# Tuning a nanobody against an IPExxxVDY family protein

The target, an IPExxxVDY family protein from Flavobacteriaceae: MRTFKLDFDDFLDDDFELLAIHTTLESYHLAYFMNLTFDIQFKKSELIQDFDFYEFNDEKNKSLWNLVANKGVQEQADTLEEQSTLFFEAKSNRVYLLPEYKKVDYLVKIEHNTYNTQNLISKMNTIPQIITTFVIDVPTLKSKNNLIFY

The starting binder, a nanobody: QVQLVESGGGLVQAGGSLRLSCAASESTLRINRMGWFRQAPGPEREFVATIKWKIAVAYYRNSVKGRFTISRDNAKNTVYLQMNNMKPEDTAVYYCAAFLVRFGAGQELNFYWGQGTQVTVSS

Backbone model:
Amino acid sequence: MRTFKLDFDDFLDDDFELLAIHTTLESYHLAYFMNLTFDIQFKKSELIQDFDFYEFNDEKNKSLWNLVANKGVQEQADTLEEQSTLFFEAKSNRVYLLPEYKKVDYLVKIEHNTYNTQNLISKMNTIPQIITTFVIDVPTLKSKNNLIFY
Amino acid sequence: QVQLVESGGGLVQAGGSLRLSCAASESTLRINRMGWFRQAPGPEREFVATIKWKIAVAYYRNSVKGRFTISRDNAKNTVYLQMNNMKPEDTAVYYCAAFLVRFGAGQELNFYWGQGTQVTVSS
Repeated sequence: MRTFKLDFDDFLDDDFELLAIHTTLESYHLAYFMNLTFDIQFKKSELIQDFDFYEFNDEKNKSLWNLVANKGVQEQADTLEEQSTLFFEAKSNRVYLLPEYKKVDYLVKIEHNTYNTQNLISKMNTIPQIITTFVIDVPTLKSKNNLIFY
Repeated sequence: QVQLVESGGGLVQAGGSLRLSCAASESTLRINRMGWFRQAPGPEREFVATIKWKIAVAYYRNSVKGRFTISRDNAKNTVYLQMNNMKPEDTAVYYCAAFLVRFGAGQELNFYWGQGTQVTVSS
């Protein structure tokens, strides 16, 4: 007798690649170089709070590209306004999109990726000031729900 | 409060067609994907189809590929399931399902079910 499993996995299954990038480039500059390298059009989006976030919707290939900084700054929200200090002091905390990869500067998520993975890495490595690019094995990722942007 | 409102169920002859719809109520959440599950008497709910909202990419249970088509109307927050060439084994309660997210780094993951609509395929 087989144990039956609810089919949520089929409902939530995602087809995406995740790249990790070490670089000294600022986010806007990395987006610019990726636009040239891959002939894409990253545009900055404010949709993801606390993190620099860029998006390119490749309608031709039904592919969605996101570039996101792994390190961000969270302003302390005054969800309990009575907890505000009497002196107007802004508090900010460093946050990570993927805390298990604190050394990674940027993440690139590509839904419905049409590139061969090694070609993708090769092309990334032609960009000036990229130190390393590697693929993250998403199934092993503890924080993968943080990658659900939409 | 998010609510999913299904419609379009009913009785159909084998080989016939039926179209289900499901509208998500207005909320601050964004639709990540919507889809359909079904439950015949006895076993647990089984996946039927889903559509990833932003890119409109559809995935299907193998037994319905080629017969069922899922689509969405972004302006109406509505998902549709067109069911063609229906078979008696398609008889079930069909449940709309939605995975909605808050804006920001997606730490608020919310999954919703509709009330279900009966679909009966007579031989």

At one end of the site, the target's Phe8 and Phe11 projected from a helix, with Phe11 nestled among the binder's Arg33, Phe37, Phe47, Thr50, Ala97 and Phe111. Lysines in the binder's CDR2 loop paired with the target's acidic Asp14, Glu55 and Glu111, while CDR1 and CDR3 reached its C-terminal tail around Ile148 and Tyr150. Numbering is sequential along each chain, not an antibody scheme.

Nothing was measured experimentally: all structures and binding effects are computational predictions. Each mutant was made from the best design so far, called the template.

## 1. N32H

With N32H included, the binder was predicted to track the template closely, so the mutation was not kept. In CDR1, Asn32 lay against the target's Tyr150 and hydrogen-bonded to its backbone. Histidine did both jobs and also reached the target's Ile148, to no evident benefit.

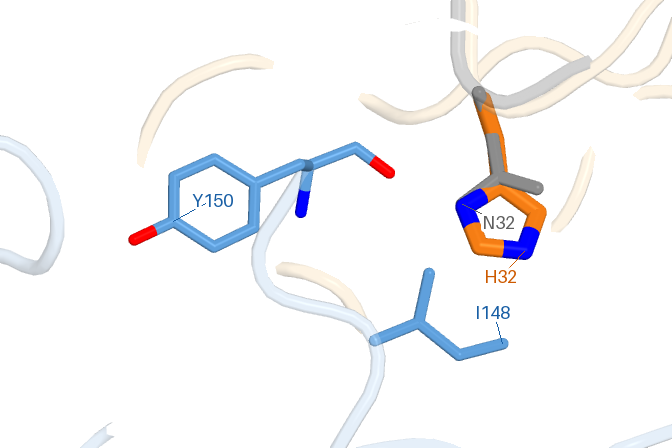
N32H beside the target's Ile148 and Tyr150, with the old side chain in gray, the new one in orange and target residues in blue. In every panel, a dashed line is a polar contact in that particular model; the discussion ignores those that don't recur across predictions.

## 2. F99L

F99L altered CDR3 and tightened the predicted grip, making this mutant the template. Phe99 had rested on the target's Leu12 and Ile148, whereas leucine only grazed its Phe11 and Leu12. Lighter contact does not explain a gain, though a smaller hydrophobic side chain may have eased crowding.

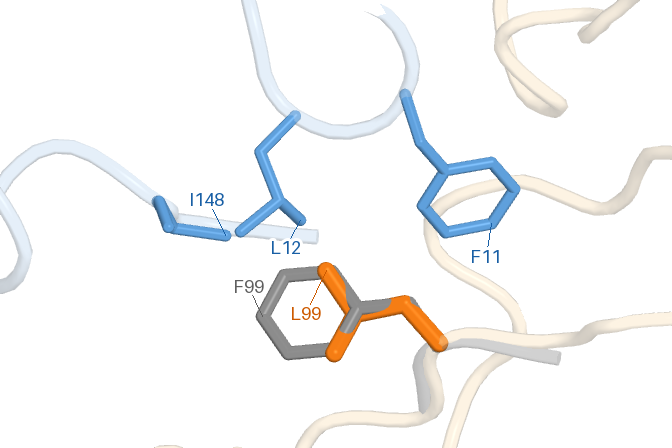
F99L with the target's Phe11, Leu12 and Ile148.

## 3. F111Q

In predicted binding, F111Q made the design inferior to the template. Phe111 in CDR3 had covered the target's Phe8 and Phe11. Glutamine traded that for a hydrogen bond to the target's Leu6 backbone, and the binder's Arg33 lost its bonds to the target backbone at Leu12 and Asp13. A polar amide was probably a poor partner for those aromatic rings.

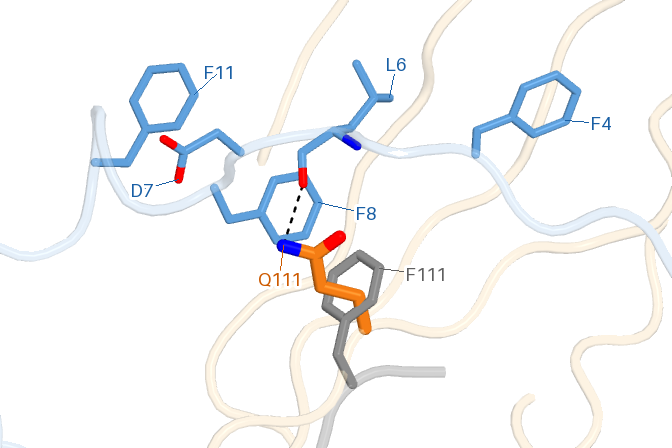
F111Q with the target's Phe4, Leu6, Asp7, Phe8 and Phe11.

## 4. A56G

Carrying A56G, the binder was expected to match the template, which stayed in place. Alanine and glycine at this CDR2 position both just brushed the target's Lys62, suggesting that the methyl group contributed little.

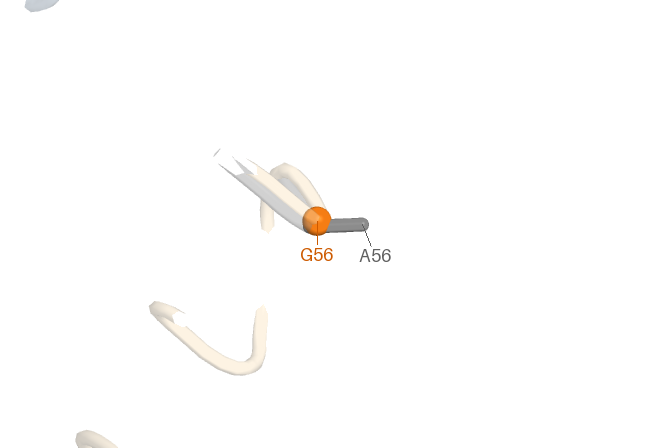
A56G, with no target residue near enough to be drawn.

## 5. A97M

The A97M mutation loosened the modelled grip. At the base of CDR3, methionine touched the target's Phe11 as alanine had, but the binder's Phe47 lost contact with that ring, and its Arg33 let go of the target backbone at Leu12 and Asp13. The longer side chain likely disturbed how Phe11 sat in its pocket.

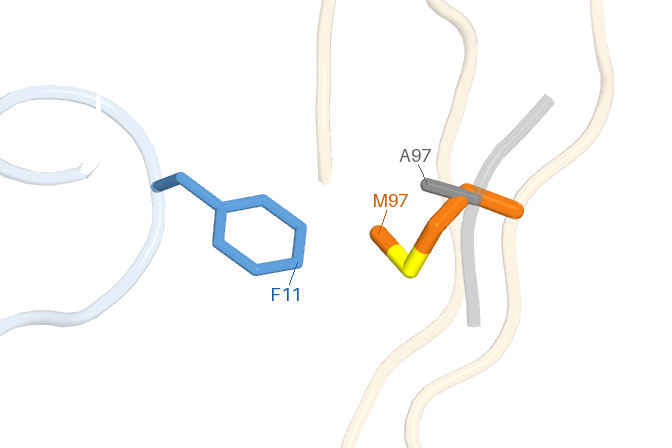
A97M beside the target's Phe11.

## 6. I55E

For binding the target, I55E was computed to be inferior to the template. Ile55 in CDR2 had leaned on the target's Leu64. Glutamate replaced that hydrophobic contact with a negative charge near the target's Glu111, probably a repulsive pairing. The binder's Val57 also parted from the target's Lys62.

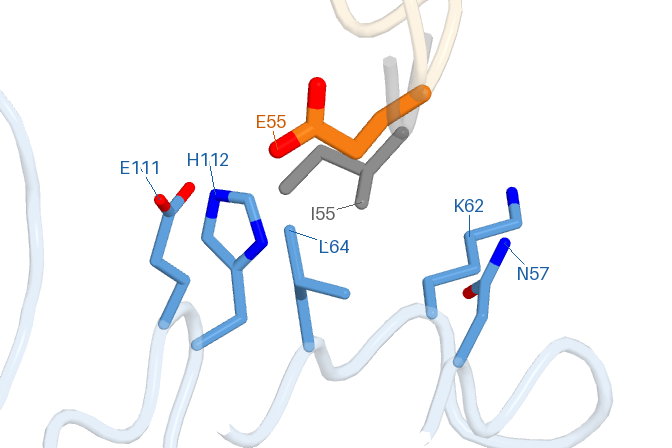
I55E among the target's Asn57, Lys62, Leu64, Glu111 and His112.

## 7. F111V

With F111V in place, the binder was predicted to keep pace with the template, and Phe111 was retained. Valine held on to the target's Phe8 while giving up its Phe11. Alongside the glutamine result, this suggests that hydrophobic character mattered more here than an aromatic ring.

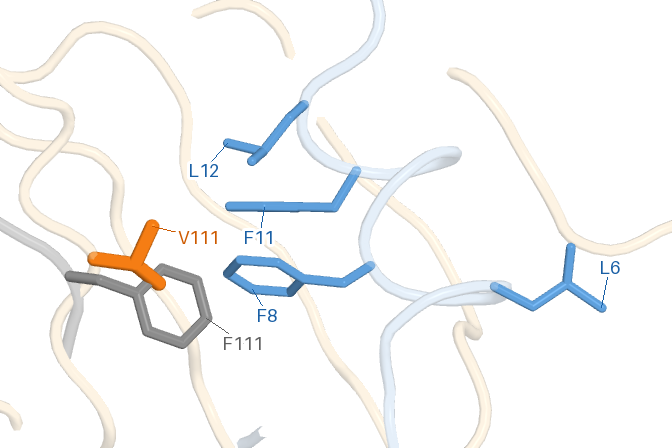
F111V with the target's Leu6, Phe8, Phe11 and Leu12.

## 8. G35P

G35P changed CDR1, and the predicted grip was greatly weakened. Gly35 had only skimmed the target's Phe11. The mutant could not be placed reliably on the target, so its contacts are unknown. Proline adds bulk, restricts the backbone and removes an amide hydrogen, any of which could have distorted the pocket.

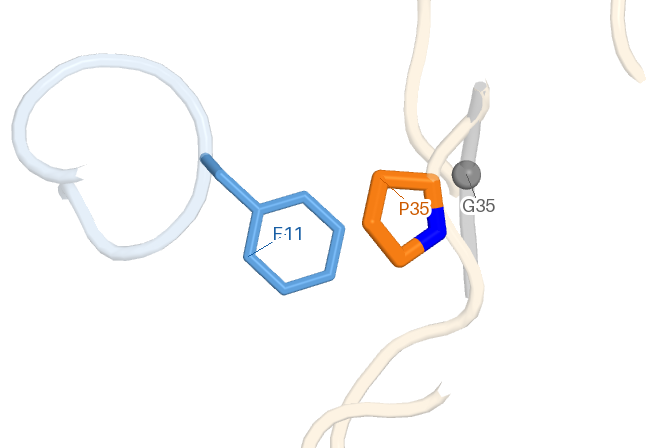
G35P laid onto the template's pose, beside the target's Phe11.

## 9. G106N

In computed binding, G106N made the design superior to the template, and it was carried forward. Gly106 in CDR3 had no stable partner, but asparagine hydrogen-bonded to the target's Gln74. The binder's Arg30 also moved from the target's Leu47 to its Tyr150, and the binder's Val101 met the target's Ile148. The new bond may have helped settle a flexible loop.

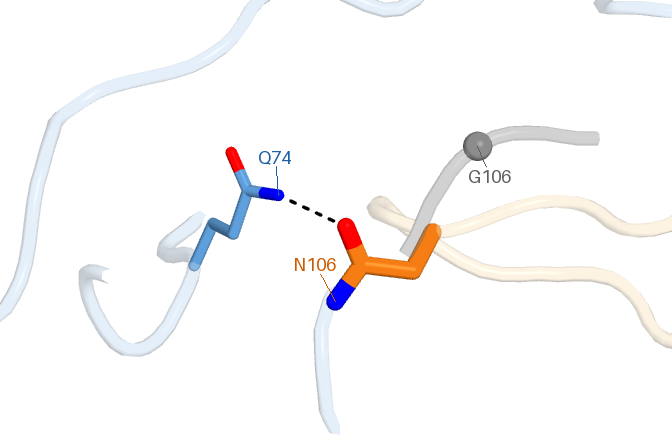
G106N beside the target's Gln74.

## 10. A98M

A binder containing A98M was predicted to fall far short of the template. Ala98 lightly touched the target's Phe11, while methionine found no lasting contact. Further along CDR3, Phe103 came away from the target's Phe51, Phe53 and Leu97, so bulk at the loop's base may have displaced its tip.

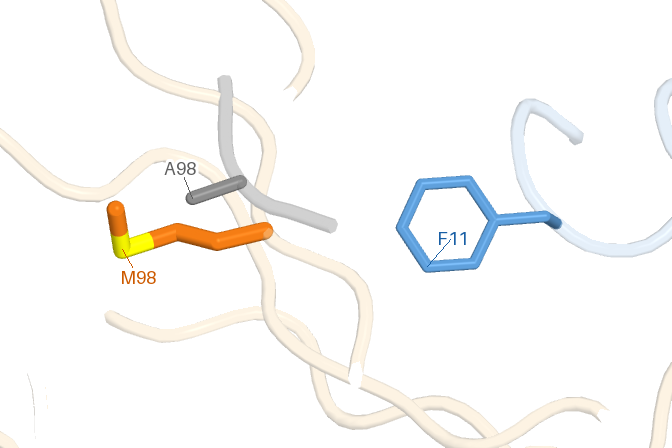
A98M near the target's Phe11.

## 11. G35T

Introducing G35T sharply loosened the computed hold on the target. Threonine pressed on the target's Phe11, which glycine had scarcely reached, but the binder's Thr50 lost that ring and its Phe47 lost the target's Asp10. Together with proline, this suggests that glycine's value lay in the room it left.

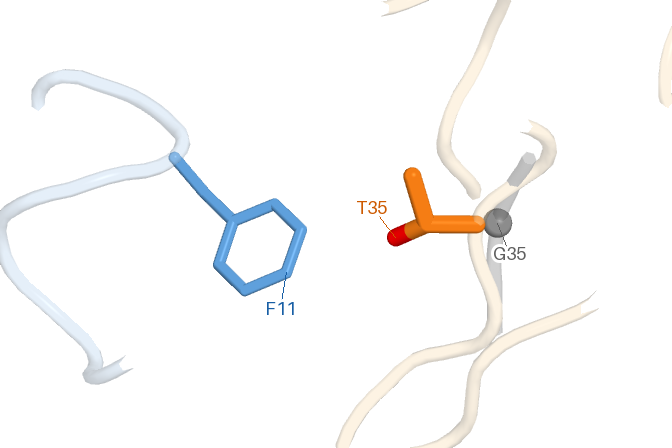
G35T beside the target's Phe11.

## 12. K52R

In predicted affinity, K52R put the binder ahead of the template, which it replaced. Lys52 in CDR2 had formed salt bridges with the target's Asp14 and Glu111. Arginine kept the Glu111 bridge and hydrogen-bonded to the target's Tyr150 backbone, plausibly thanks to its broad guanidinium group.

The neighbors rearranged too. The binder's Arg33 exchanged its links to the target's Asp14 and the Leu12 and Asp13 backbone for a salt bridge with Asp13, while the binder's Tyr59 engaged the target's Asp13 and Asp15.

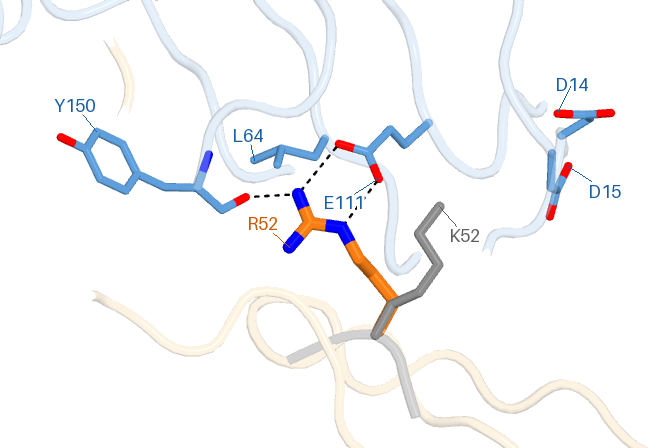
K52R among the target's Asp14, Asp15, Leu64, Glu111 and Tyr150.

## 13. F103R

With F103R, the binder was expected to underperform the template. Phe103 in CDR3 had filled a hydrophobic patch formed by the target's Ile48, Phe51, Phe53, Leu97, Phe149 and Tyr150. Arginine lay against the target's Leu47 instead, and the binder's Ala105 and Asn106 lost their hydrogen bonds to the target's Asp50 and Gln74. A charged group probably could not settle into so oily a surface.

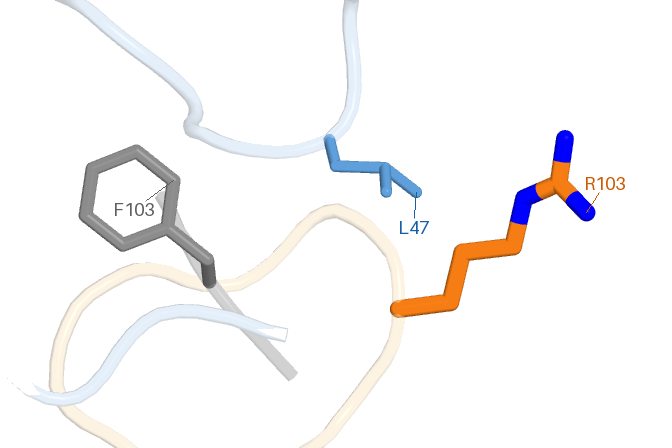
F103R beside the target's Leu47, with the template laid onto the mutant's pose.

## 14. L99Y

L99Y modified CDR3 and left the modelled grip far weaker. Tyrosine sat against the target's Leu12, which leucine had only brushed, but the binder's Arg33 and Tyr59 both lost the target's Asp13. Since leucine had also beaten phenylalanine, an aromatic ring seems too bulky here.

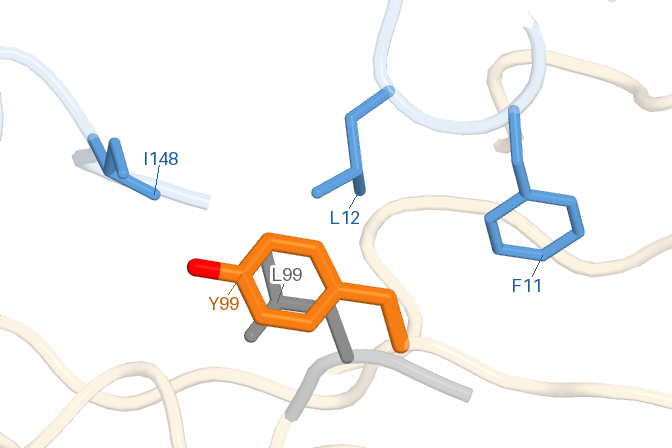
L99Y with the target's Phe11, Leu12 and Ile148.

## 15. R52N

As a binder, the R52N mutant was predicted to rank below the template. Asparagine reduced the salt bridge with the target's Glu111 to a hydrogen bond and no longer bonded to its Tyr150. The binder's Tyr59 also released the target's Asp13 and Asp15. This acidic region appears to suit a long, positive side chain.

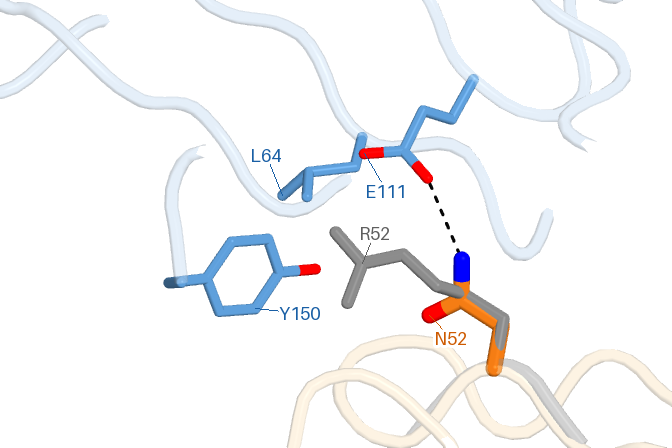
R52N with the target's Leu64, Glu111 and Tyr150.

## 16. M34I

Once M34I was included, the binder was computed to trail the template. Both side chains at this CDR1 position made only glancing contact with the target's Phe11, so direct contacts do not explain the drop. The binder's Arg33 and Tyr59 lost the target's Asp13, perhaps because the branched isoleucine shifted nearby backbone.

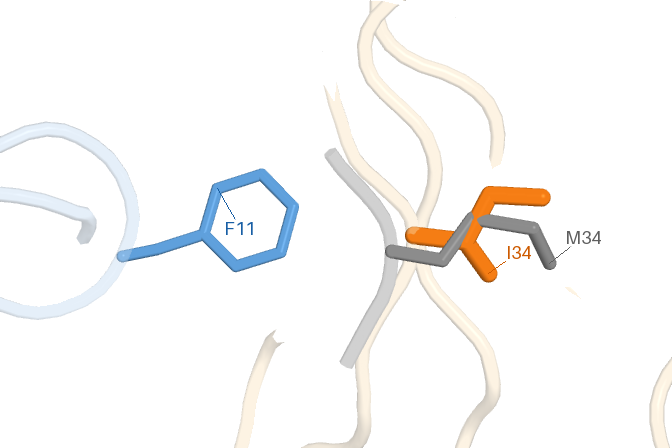
M34I near the target's Phe11.

## The resulting design

The best design was mutant 12, which combined F99L, G106N and K52R. It was predicted to bind far better than the starting nanobody, with a confidently modelled interface.

Its sequence: QVQLVESGGGLVQAGGSLRLSCAASESTLRINRMGWFRQAPGPEREFVATIRWKIAVAYYRNSVKGRFTISRDNAKNTVYLQMNNMKPEDTAVYYCAALLVRFGANQELNFYWGQGTQVTVSS

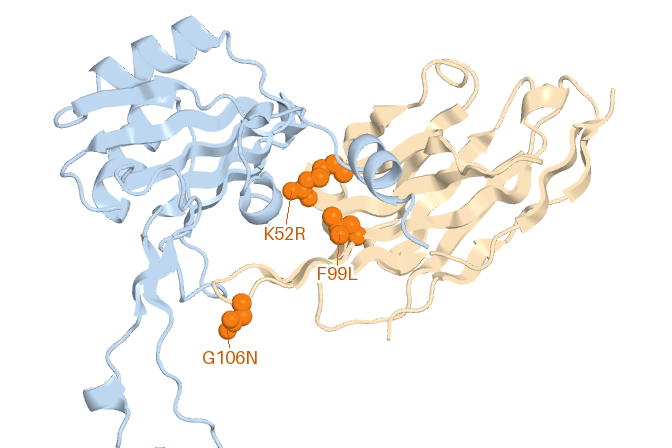
The whole final complex, with the target in pale blue, the binder in pale orange and the side chains changed by F99L, G106N and K52R as orange spheres.

## What this target wants

The predictions favor a binder with a hydrophobic anchor on each side of the interface. The target's Phe11 needs a pocket, lined here by the binder's Arg33, Phe37, Phe47 and Thr50 and apparently kept open by its small Gly35 and Ala97. In return, the binder's Phe103 supplies a ring to the patch around the target's Phe51 and Phe53. Supporting binder positions favor leucine at 99, isoleucine at 55 and a hydrophobic residue, phenylalanine or valine, at 111.

Around these anchors, the predictions favor positive charge facing the target's acids, with arginine at binder position 52 reaching Glu111, and an asparagine at binder position 106 to bond with the target's Gln74.

In the binder, they argue against added bulk at 35, 97 and 98, aromatic rings at 99, isoleucine at 34, negative charge at 55, and polar or charged replacements at 103 and 111. A new contact was no guarantee of better predicted binding, especially when it cost neighboring residues theirs.